# Designing a minibinder for a Nocardioides DUF4304 protein

An arginine, long and positively charged, sits beside a phenylalanine on a loop of the target, a DUF4304 domain-containing protein from Nocardioides. The binder is a helical protein of 93 residues. All structures and outcomes here are computed predictions, not laboratory measurements.

Target sequence: MTTGEASTAKDKVAAILKQRVAPELRAMGFKGSGQNYHLPVPGHFALLGFQKARFGTRHDVMFTINLLACSHADWAALAQTKPYYGEKPIVGAMYPPPVWGQRIGFVMPEPHDHWWHVLDDTDSDALADEVIDALREYGVPALRAHLPAD

Starting binder: MTLQEMYDEFERLEDELFDLPGSEELDALFRRFMAQMAGTEEMEWVIRNYEQGGDFPVALMLMMRIYPDDPTFSEIFREFLAILRRLLEEKRQ

Predicted structure:
Amino acid sequence: MTTGEASTAKDKVAAILKQRVAPELRAMGFKGSGQNYHLPVPGHFALLGFQKARFGTRHDVMFTINLLACSHADWAALAQTKPYYGEKPIVGAMYPPPVWGQRIGFVMPEPHDHWWHVLDDTDSDALADEVIDALREYGVPALRAHLPAD
Amino acid sequence: MTLQEMYDEFERLEDELFDLPGSEELDALFRRFMAQMAGTEEMEWVIRNYEQGGDFPVALMLMMRIYPDDPTFSEIFREFLAILRRLLEEKRQ
């Protein structure tokens, strides 16, 4: 007999991001909602986005976090040579230097492509704590390190 | 469909796209278009992003920026919307 039959991985991810992670991002100064956030820094793009794996199910979801930093001036110069880059970068897309873009796992200790794996029986609070800790200790500091100092 | 119309529709769907489970039908659609357009620098950029685990929203946004007036892409975008609507209706049950 299982007690978790009514709560799916999909529902848990939605709750983790909306109820636990988003408030912490906003407390760190981010604006945005859902899967896309930015840090208001004059003259810079400073972006943070959640990404779900393409082939999950409502019972088996993996997600990660993409980070991007680039000055407006550097972006304008790149977009001059490749107009299809558009007016602003897309977090999660690959761009050449001087755009800095990275998945969060590569700025954590023992760098690798780190994804959180959510199942119907996942402890949502423990997983939310892991995501928040990764953001606070590694992801957001790495993003800020590519932006001008306060 | 114009670039602005595509962006407006994408913005209306963005949160719903994040909530979708994976779809082999959407993957096949994107791979078909990428194969049709392979061989340009722009499409190789899209393919690299997709192969490195890019999601459906990112792939679609890159294509919208490269092919805003391309009739083949407009057809792909319409097929995407049709599939998406069906998947979202199925998930509401």

Each step alters the best design so far and is compared with it. Residues belong to the binder unless marked as the target's.

## Step 1: E42L

Assume E42L is introduced. Is binding predicted to drop?

Prediction: Yes, sharply. In helix 3, E42 rests against target Y84. Leucine might seem a good partner for an aromatic ring, but the complex can no longer be modelled reliably, leaving the cause unclear. The starting design stays.

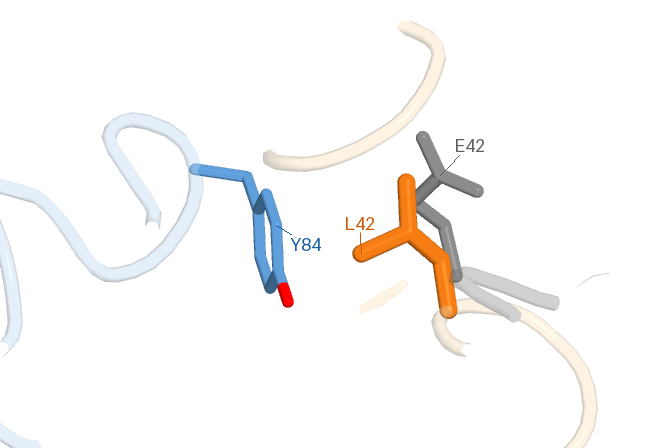
E42L beside target Y84, with the old side chain gray, the new one orange and target residues blue. The close-ups each come from a single predicted structure, whose polar contacts are dashed; the text counts only contacts that most of the models share.

## Step 2: D15H, G22S, K91Q

Gain, loss or no change from D15H, G22S and K91Q?

Prediction: Essentially no change. Position 15 only grazes the target with either residue. S22 lacks glycine's backbone hydrogen bond to target G56, while Q91 removes a positive charge near target R58. These effects may be small or may cancel. None of the changes is kept.

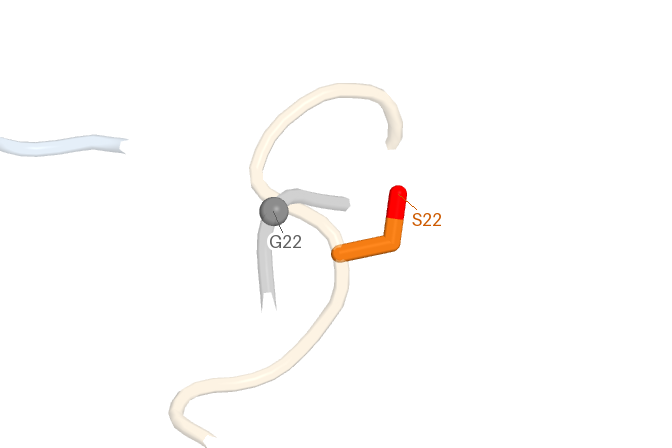
G22S, with the old binder overlaid on the new pose and no target residue near enough to draw.

## Step 3: F18H, E42P, M61Q

Would F18H, E42P and M61Q be a gain or a loss for binding?

Prediction: A large gain. In helix 1, F18 lies against target L17, Q35 and F50 through K52. The more polar H18 instead meets the target's loop, touching F55 and hydrogen-bonding to the backbone at R54 and R58. P42 still contacts target Y84, and Q61 only brushes target I90, where methionine sat more closely.

Elsewhere, D15 gains a salt bridge to target K10, and S23 a hydrogen bond to the backbone of target G56. This closer fit to the loop may explain the gain, though no single change can be credited. All three carry forward.

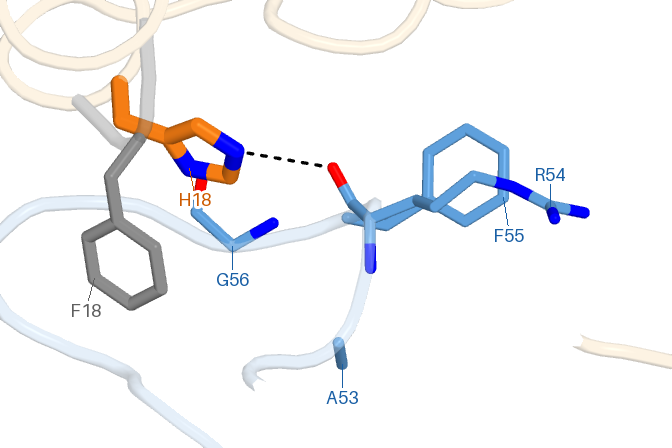
F18H by target A53 through G56, with the old binder overlaid on the new pose.

## Step 4: R65K

Does R65K reduce how well the binder holds the target?

Prediction: Yes, the hold is greatly reduced. In helix 4, lysine keeps arginine's charge, its hydrogen bonds to the backbone of target Y85 and K88, and its contact with target I90, so local contacts do not explain the loss. Farther away, H18 and S23 each lose a hydrogen bond, and D19 its salt bridge to target K10. Arginine stays.

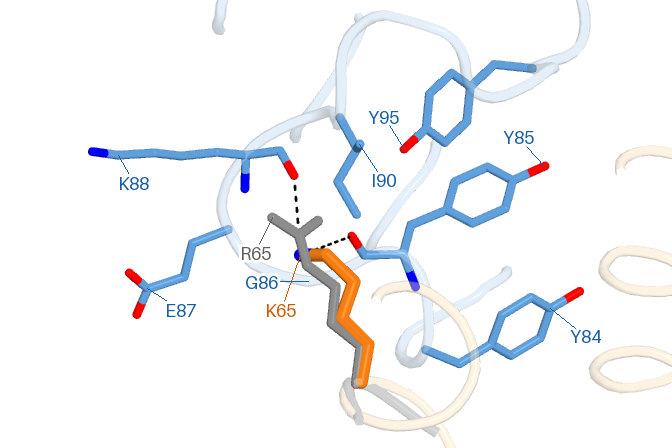
R65K near target Y85, K88 and I90.

## Step 5: S23A, F56N, Q61H

Do S23A, F56N and Q61H bring stronger binding than the best design so far?

Prediction: No, binding weakens greatly. Alanine touches target F55 but has no hydroxyl to bond with target G56. N56 scarcely reaches target R54, which the phenylalanine ring lay against, while H61 contacts target I90. Both salt bridges to target K10 disappear. Weaker anchoring around the arginine's loop is a plausible cause, and the set is dropped.

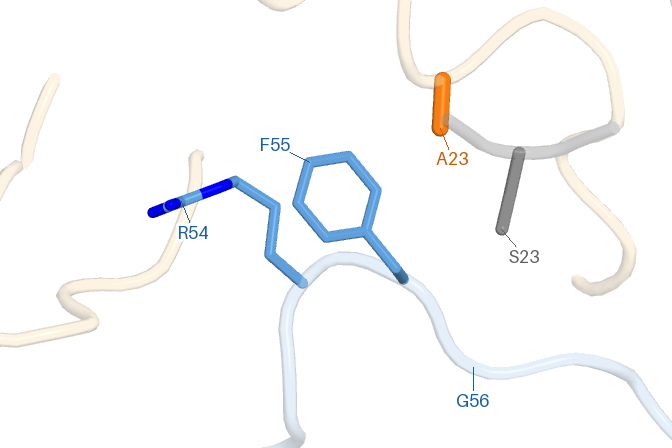
S23A beside target R54, F55 and G56.

## Step 6: Y50Q, G53N, R65K

Suppose Y50Q, G53N and R65K are introduced. Is binding predicted to drop?

Prediction: Yes, steeply. Q50 loses tyrosine's contact and backbone hydrogen bond with target R54. N53 adds a bond to target G92, but K65 loses the one to target K88. R65K is costly alone, so the other two cannot be judged. All are discarded.

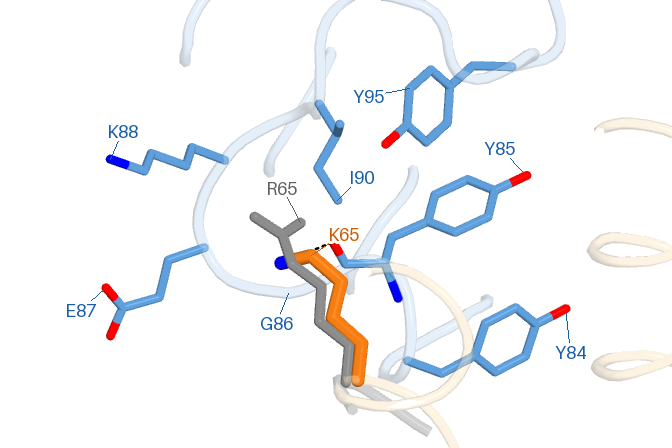
R65K with target Y84 through K88, I90 and Y95.

## Step 7: G54S

Gain, loss or no change from G54S?

Prediction: A loss. In the loop between helices 3 and 4, serine keeps glycine's backbone hydrogen bond to target R54. However, D27 loses its salt bridge to that arginine, and S23 its bond to target G56, perhaps reflecting a small shift in fit. Glycine stays.

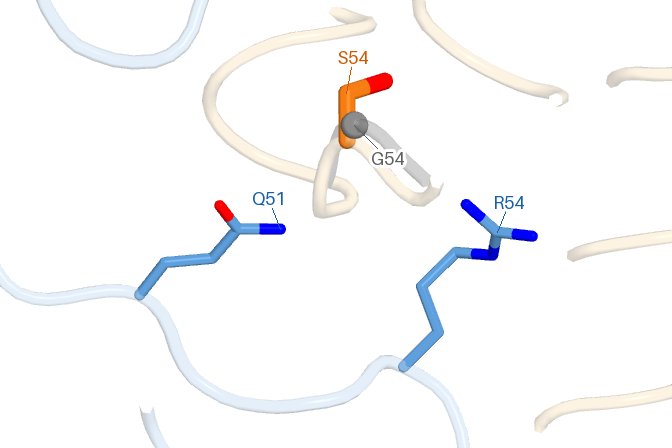
G54S near target Q51 and R54.

## Step 8: L62Q

Would L62Q be a gain or a loss for binding?

Prediction: A gain. Both side chains lie against target A93 from helix 4. Glutamine is more polar, but no new hydrogen bond appears, so the contacts leave the improvement unexplained. L62Q carries forward.

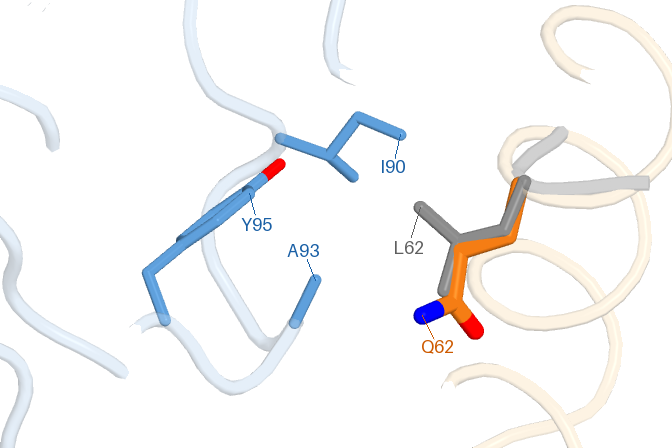
L62Q near target I90, A93 and Y95.

## Step 9: W45E, G53M, D55N

Do W45E, G53M and D55N loosen the binder's hold?

Prediction: No, the hold is about the same. In helix 3, W45 lies against target Y84, Y85 and Y95 and bonds to the backbone of target M94. E45 instead hydrogen-bonds to target Y84 and Y85 and takes over E41's salt bridge to target K82. M53 adds contact with target M94 and R103, and N55 bonds to target Q51. The new contacts may merely replace the old, and the set is not kept.

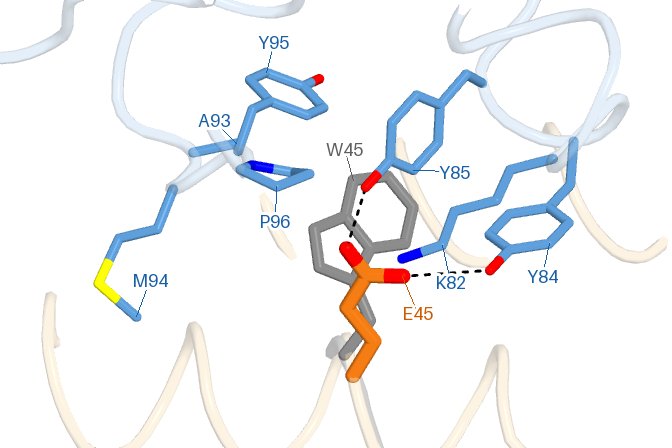
W45E among target K82, Y84, Y85 and Y95.

## Step 10: G54S

Does G54S, now alongside Q62, bring stronger binding than the best design so far?

Prediction: No, binding roughly matches it. The backbone bond to target R54 persists, and S23 again loses its bond to target G56. This time D27 keeps its salt bridge, which may explain the milder result. Glycine remains.

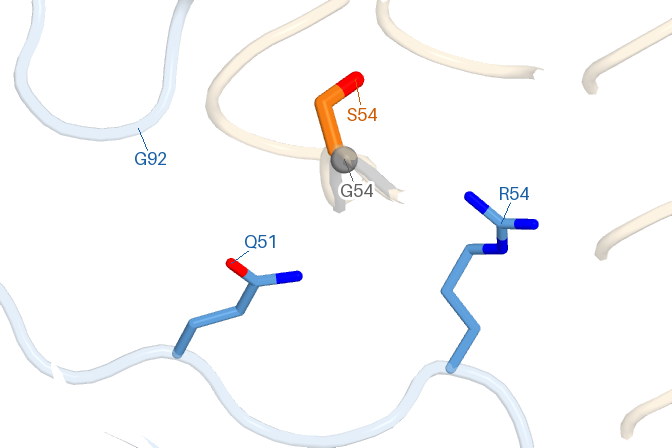
G54S near target Q51, R54 and G92.

## Step 11: D19E, S23I, Q61I

Assume D19E, S23I and Q61I are made. Is binding predicted to drop?

Prediction: Yes, by a lot. E19 preserves the salt bridge to target K10, and I61 the contact with target I90. I23 trades serine's hydrogen bond for contact with target F55, while F56 leaves target R54. As in step 5, a nonpolar residue at 23 accompanies a large loss, but it is never tested alone. The set is dropped.

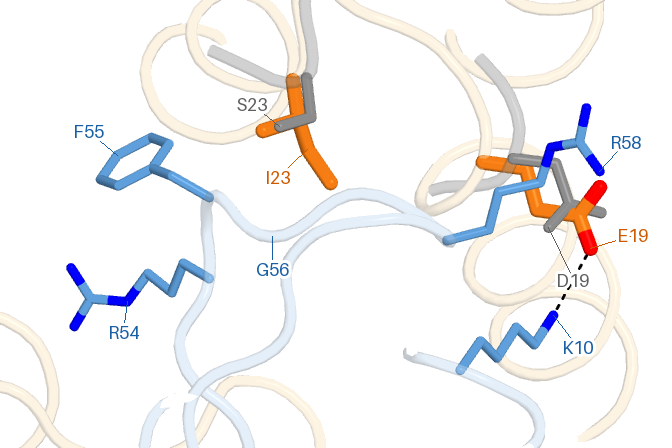
D19E and S23I near target K10, F55, G56 and R58.

## Step 12: G54W

Gain, loss or no change from G54W?

Prediction: A large loss. Tryptophan keeps the backbone bond to target R54 and reaches target A93. Yet H18 and S23 lose hydrogen bonds to the target's loop, and D19 switches its salt bridge from target K10 to target R58. Since serine is sometimes tolerated here, bulk probably disturbs the fit. Glycine stays.

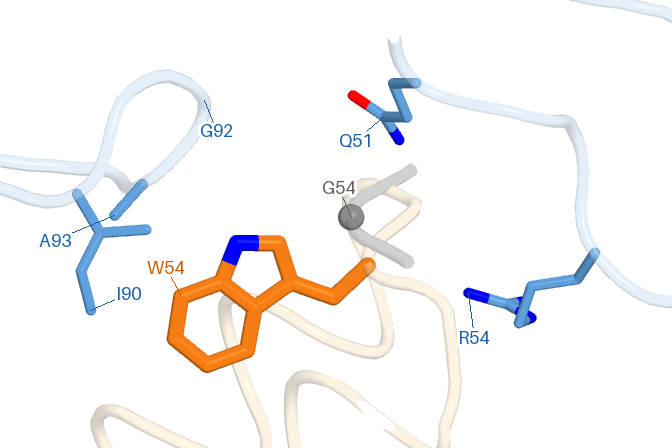
G54W near target Q51, R54 and A93.

## Step 13: D19T, D27F, N49S

Would D19T, D27F and N49S be a gain or a loss?

Prediction: A heavy loss. Removing the two aspartates removes their salt bridges, from D19 to target K10 and from D27 to target R54. The shorter S49 still bonds to target M94 but no longer reaches target A93. Lost charge pairing is a likely contributor, and none of the three is kept.

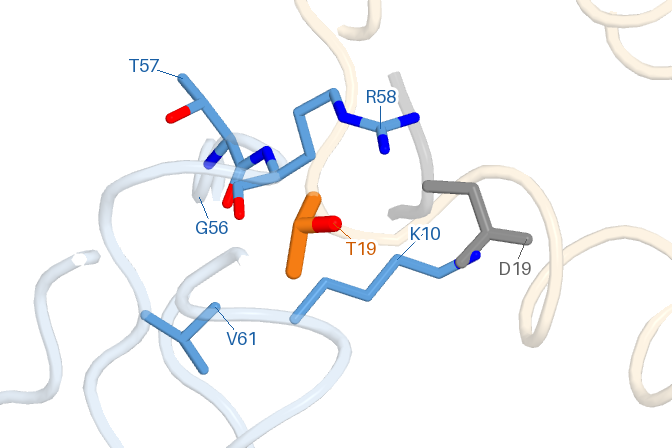
D19T near target K10, T57 and R58, with the old binder overlaid on the new pose.

## Step 14: P21G, E24R, W45E

Do P21G, E24R and W45E reduce the binder's hold?

Prediction: No, the hold becomes firmer. In the loop after helix 1, flexible G21 lightly touches target G56 and T57, where proline made no lasting contact. R24 lies against target F55 as glutamate did. E45 again swaps tryptophan's aromatic contacts for bonds to target K82, Y84 and Y85.

S23 now bonds to the backbone of target R54, and D15 adds a salt bridge to target K52. W45E also belongs to the neutral set in step 9, so its own share is uncertain. All three carry forward.

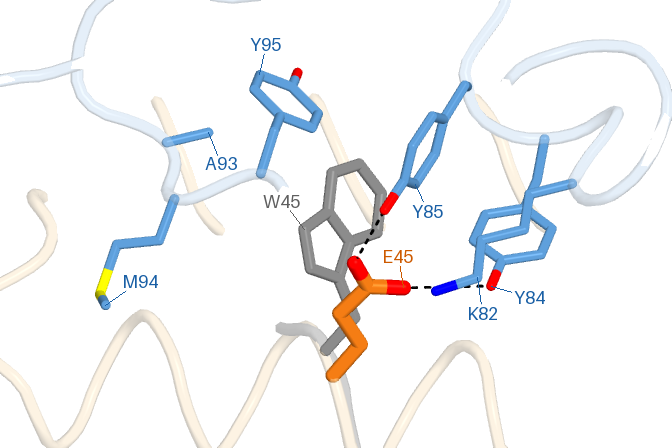
W45E beside target K82, Y84 and Y85.

## Step 15: Y50S, G53A, R65M

Do Y50S, G53A and R65M bring stronger binding than the best design so far?

Prediction: No, binding weakens. S50 hardly reaches target R54, and G54 loses its bond to that arginine. A53 retains glycine's backbone bonds to target Q51 and R103. M65 touches target G86 but cannot donate arginine's side-chain hydrogen bonds. The losses around either 50 or 65 could be responsible. The set is discarded.

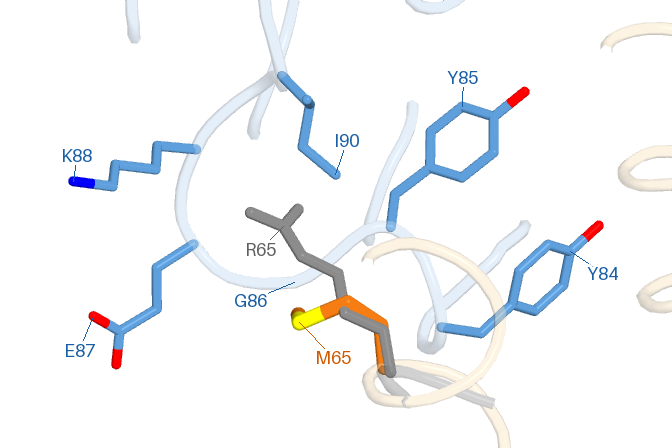
R65M near target Y85, G86, K88 and I90.

## Step 16: I66V

Suppose I66V is introduced. Is binding predicted to drop?

Prediction: No, it stays about level. Valine is one carbon smaller but still meets target Y84 from helix 4, which seems sufficient. Isoleucine is retained.

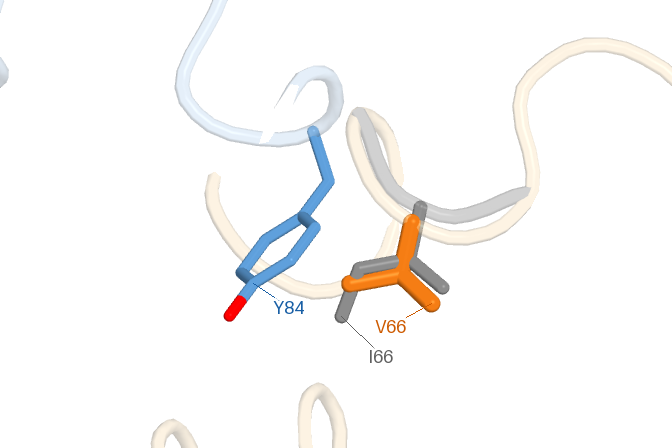
I66V beside target Y84.

## What the target wants

The best design overall comes from step 14 and carries F18H, P21G, E24R, E42P, W45E, M61Q and L62Q. Its interface is modelled with confidence, and its predicted binding is far better than the starting design's.

Final binder: MTLQEMYDEFERLEDELHDLGGSRELDALFRRFMAQMAGTEPMEEVIRNYEQGGDFPVALQQMMRIYPDDPTFSEIFREFLAILRRLLEEKRQ

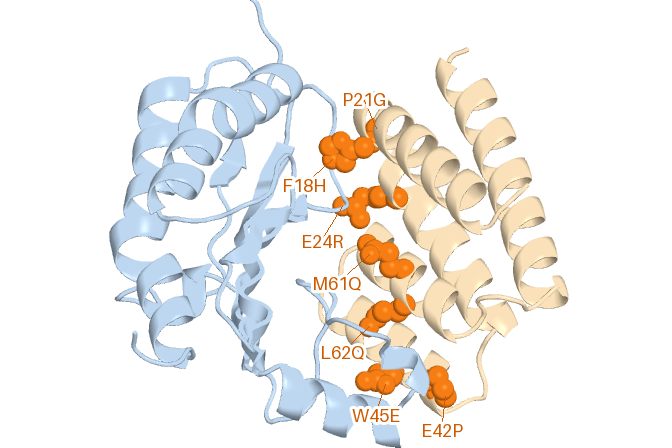
The final complex, with the target pale blue, the binder pale orange and changed side chains as orange spheres.

The predictions favor acidic side chains facing the target's positive charges: E14 and D15 at K52, D15 and D19 at K10, D27 at R54 and E45 at K82. Around the target loop bearing R54, they favor histidine at 18, a small hydrogen-bond donor at 23 and aromatic rings at 50 and 56, although this evidence comes from combined changes. Glycine suits 54, and the backbone at 53 bonds to target Q51 and R103 with every side chain tried.

Across the rest of the site, they favor arginine at 65 to bind the backbone of target Y85 and K88, and glutamine over leucine at 62. P42 and either isoleucine or valine at 66 meet target Y84, while V58 lies against target I90 and A93.

The clearest changes to avoid, each predicted to be costly alone, are leucine at 42, tryptophan at 54 and lysine at 65. Combinations that strip out the aspartates at 19 and 27, make 23 nonpolar or remove the rings beside target R54 are also disfavored.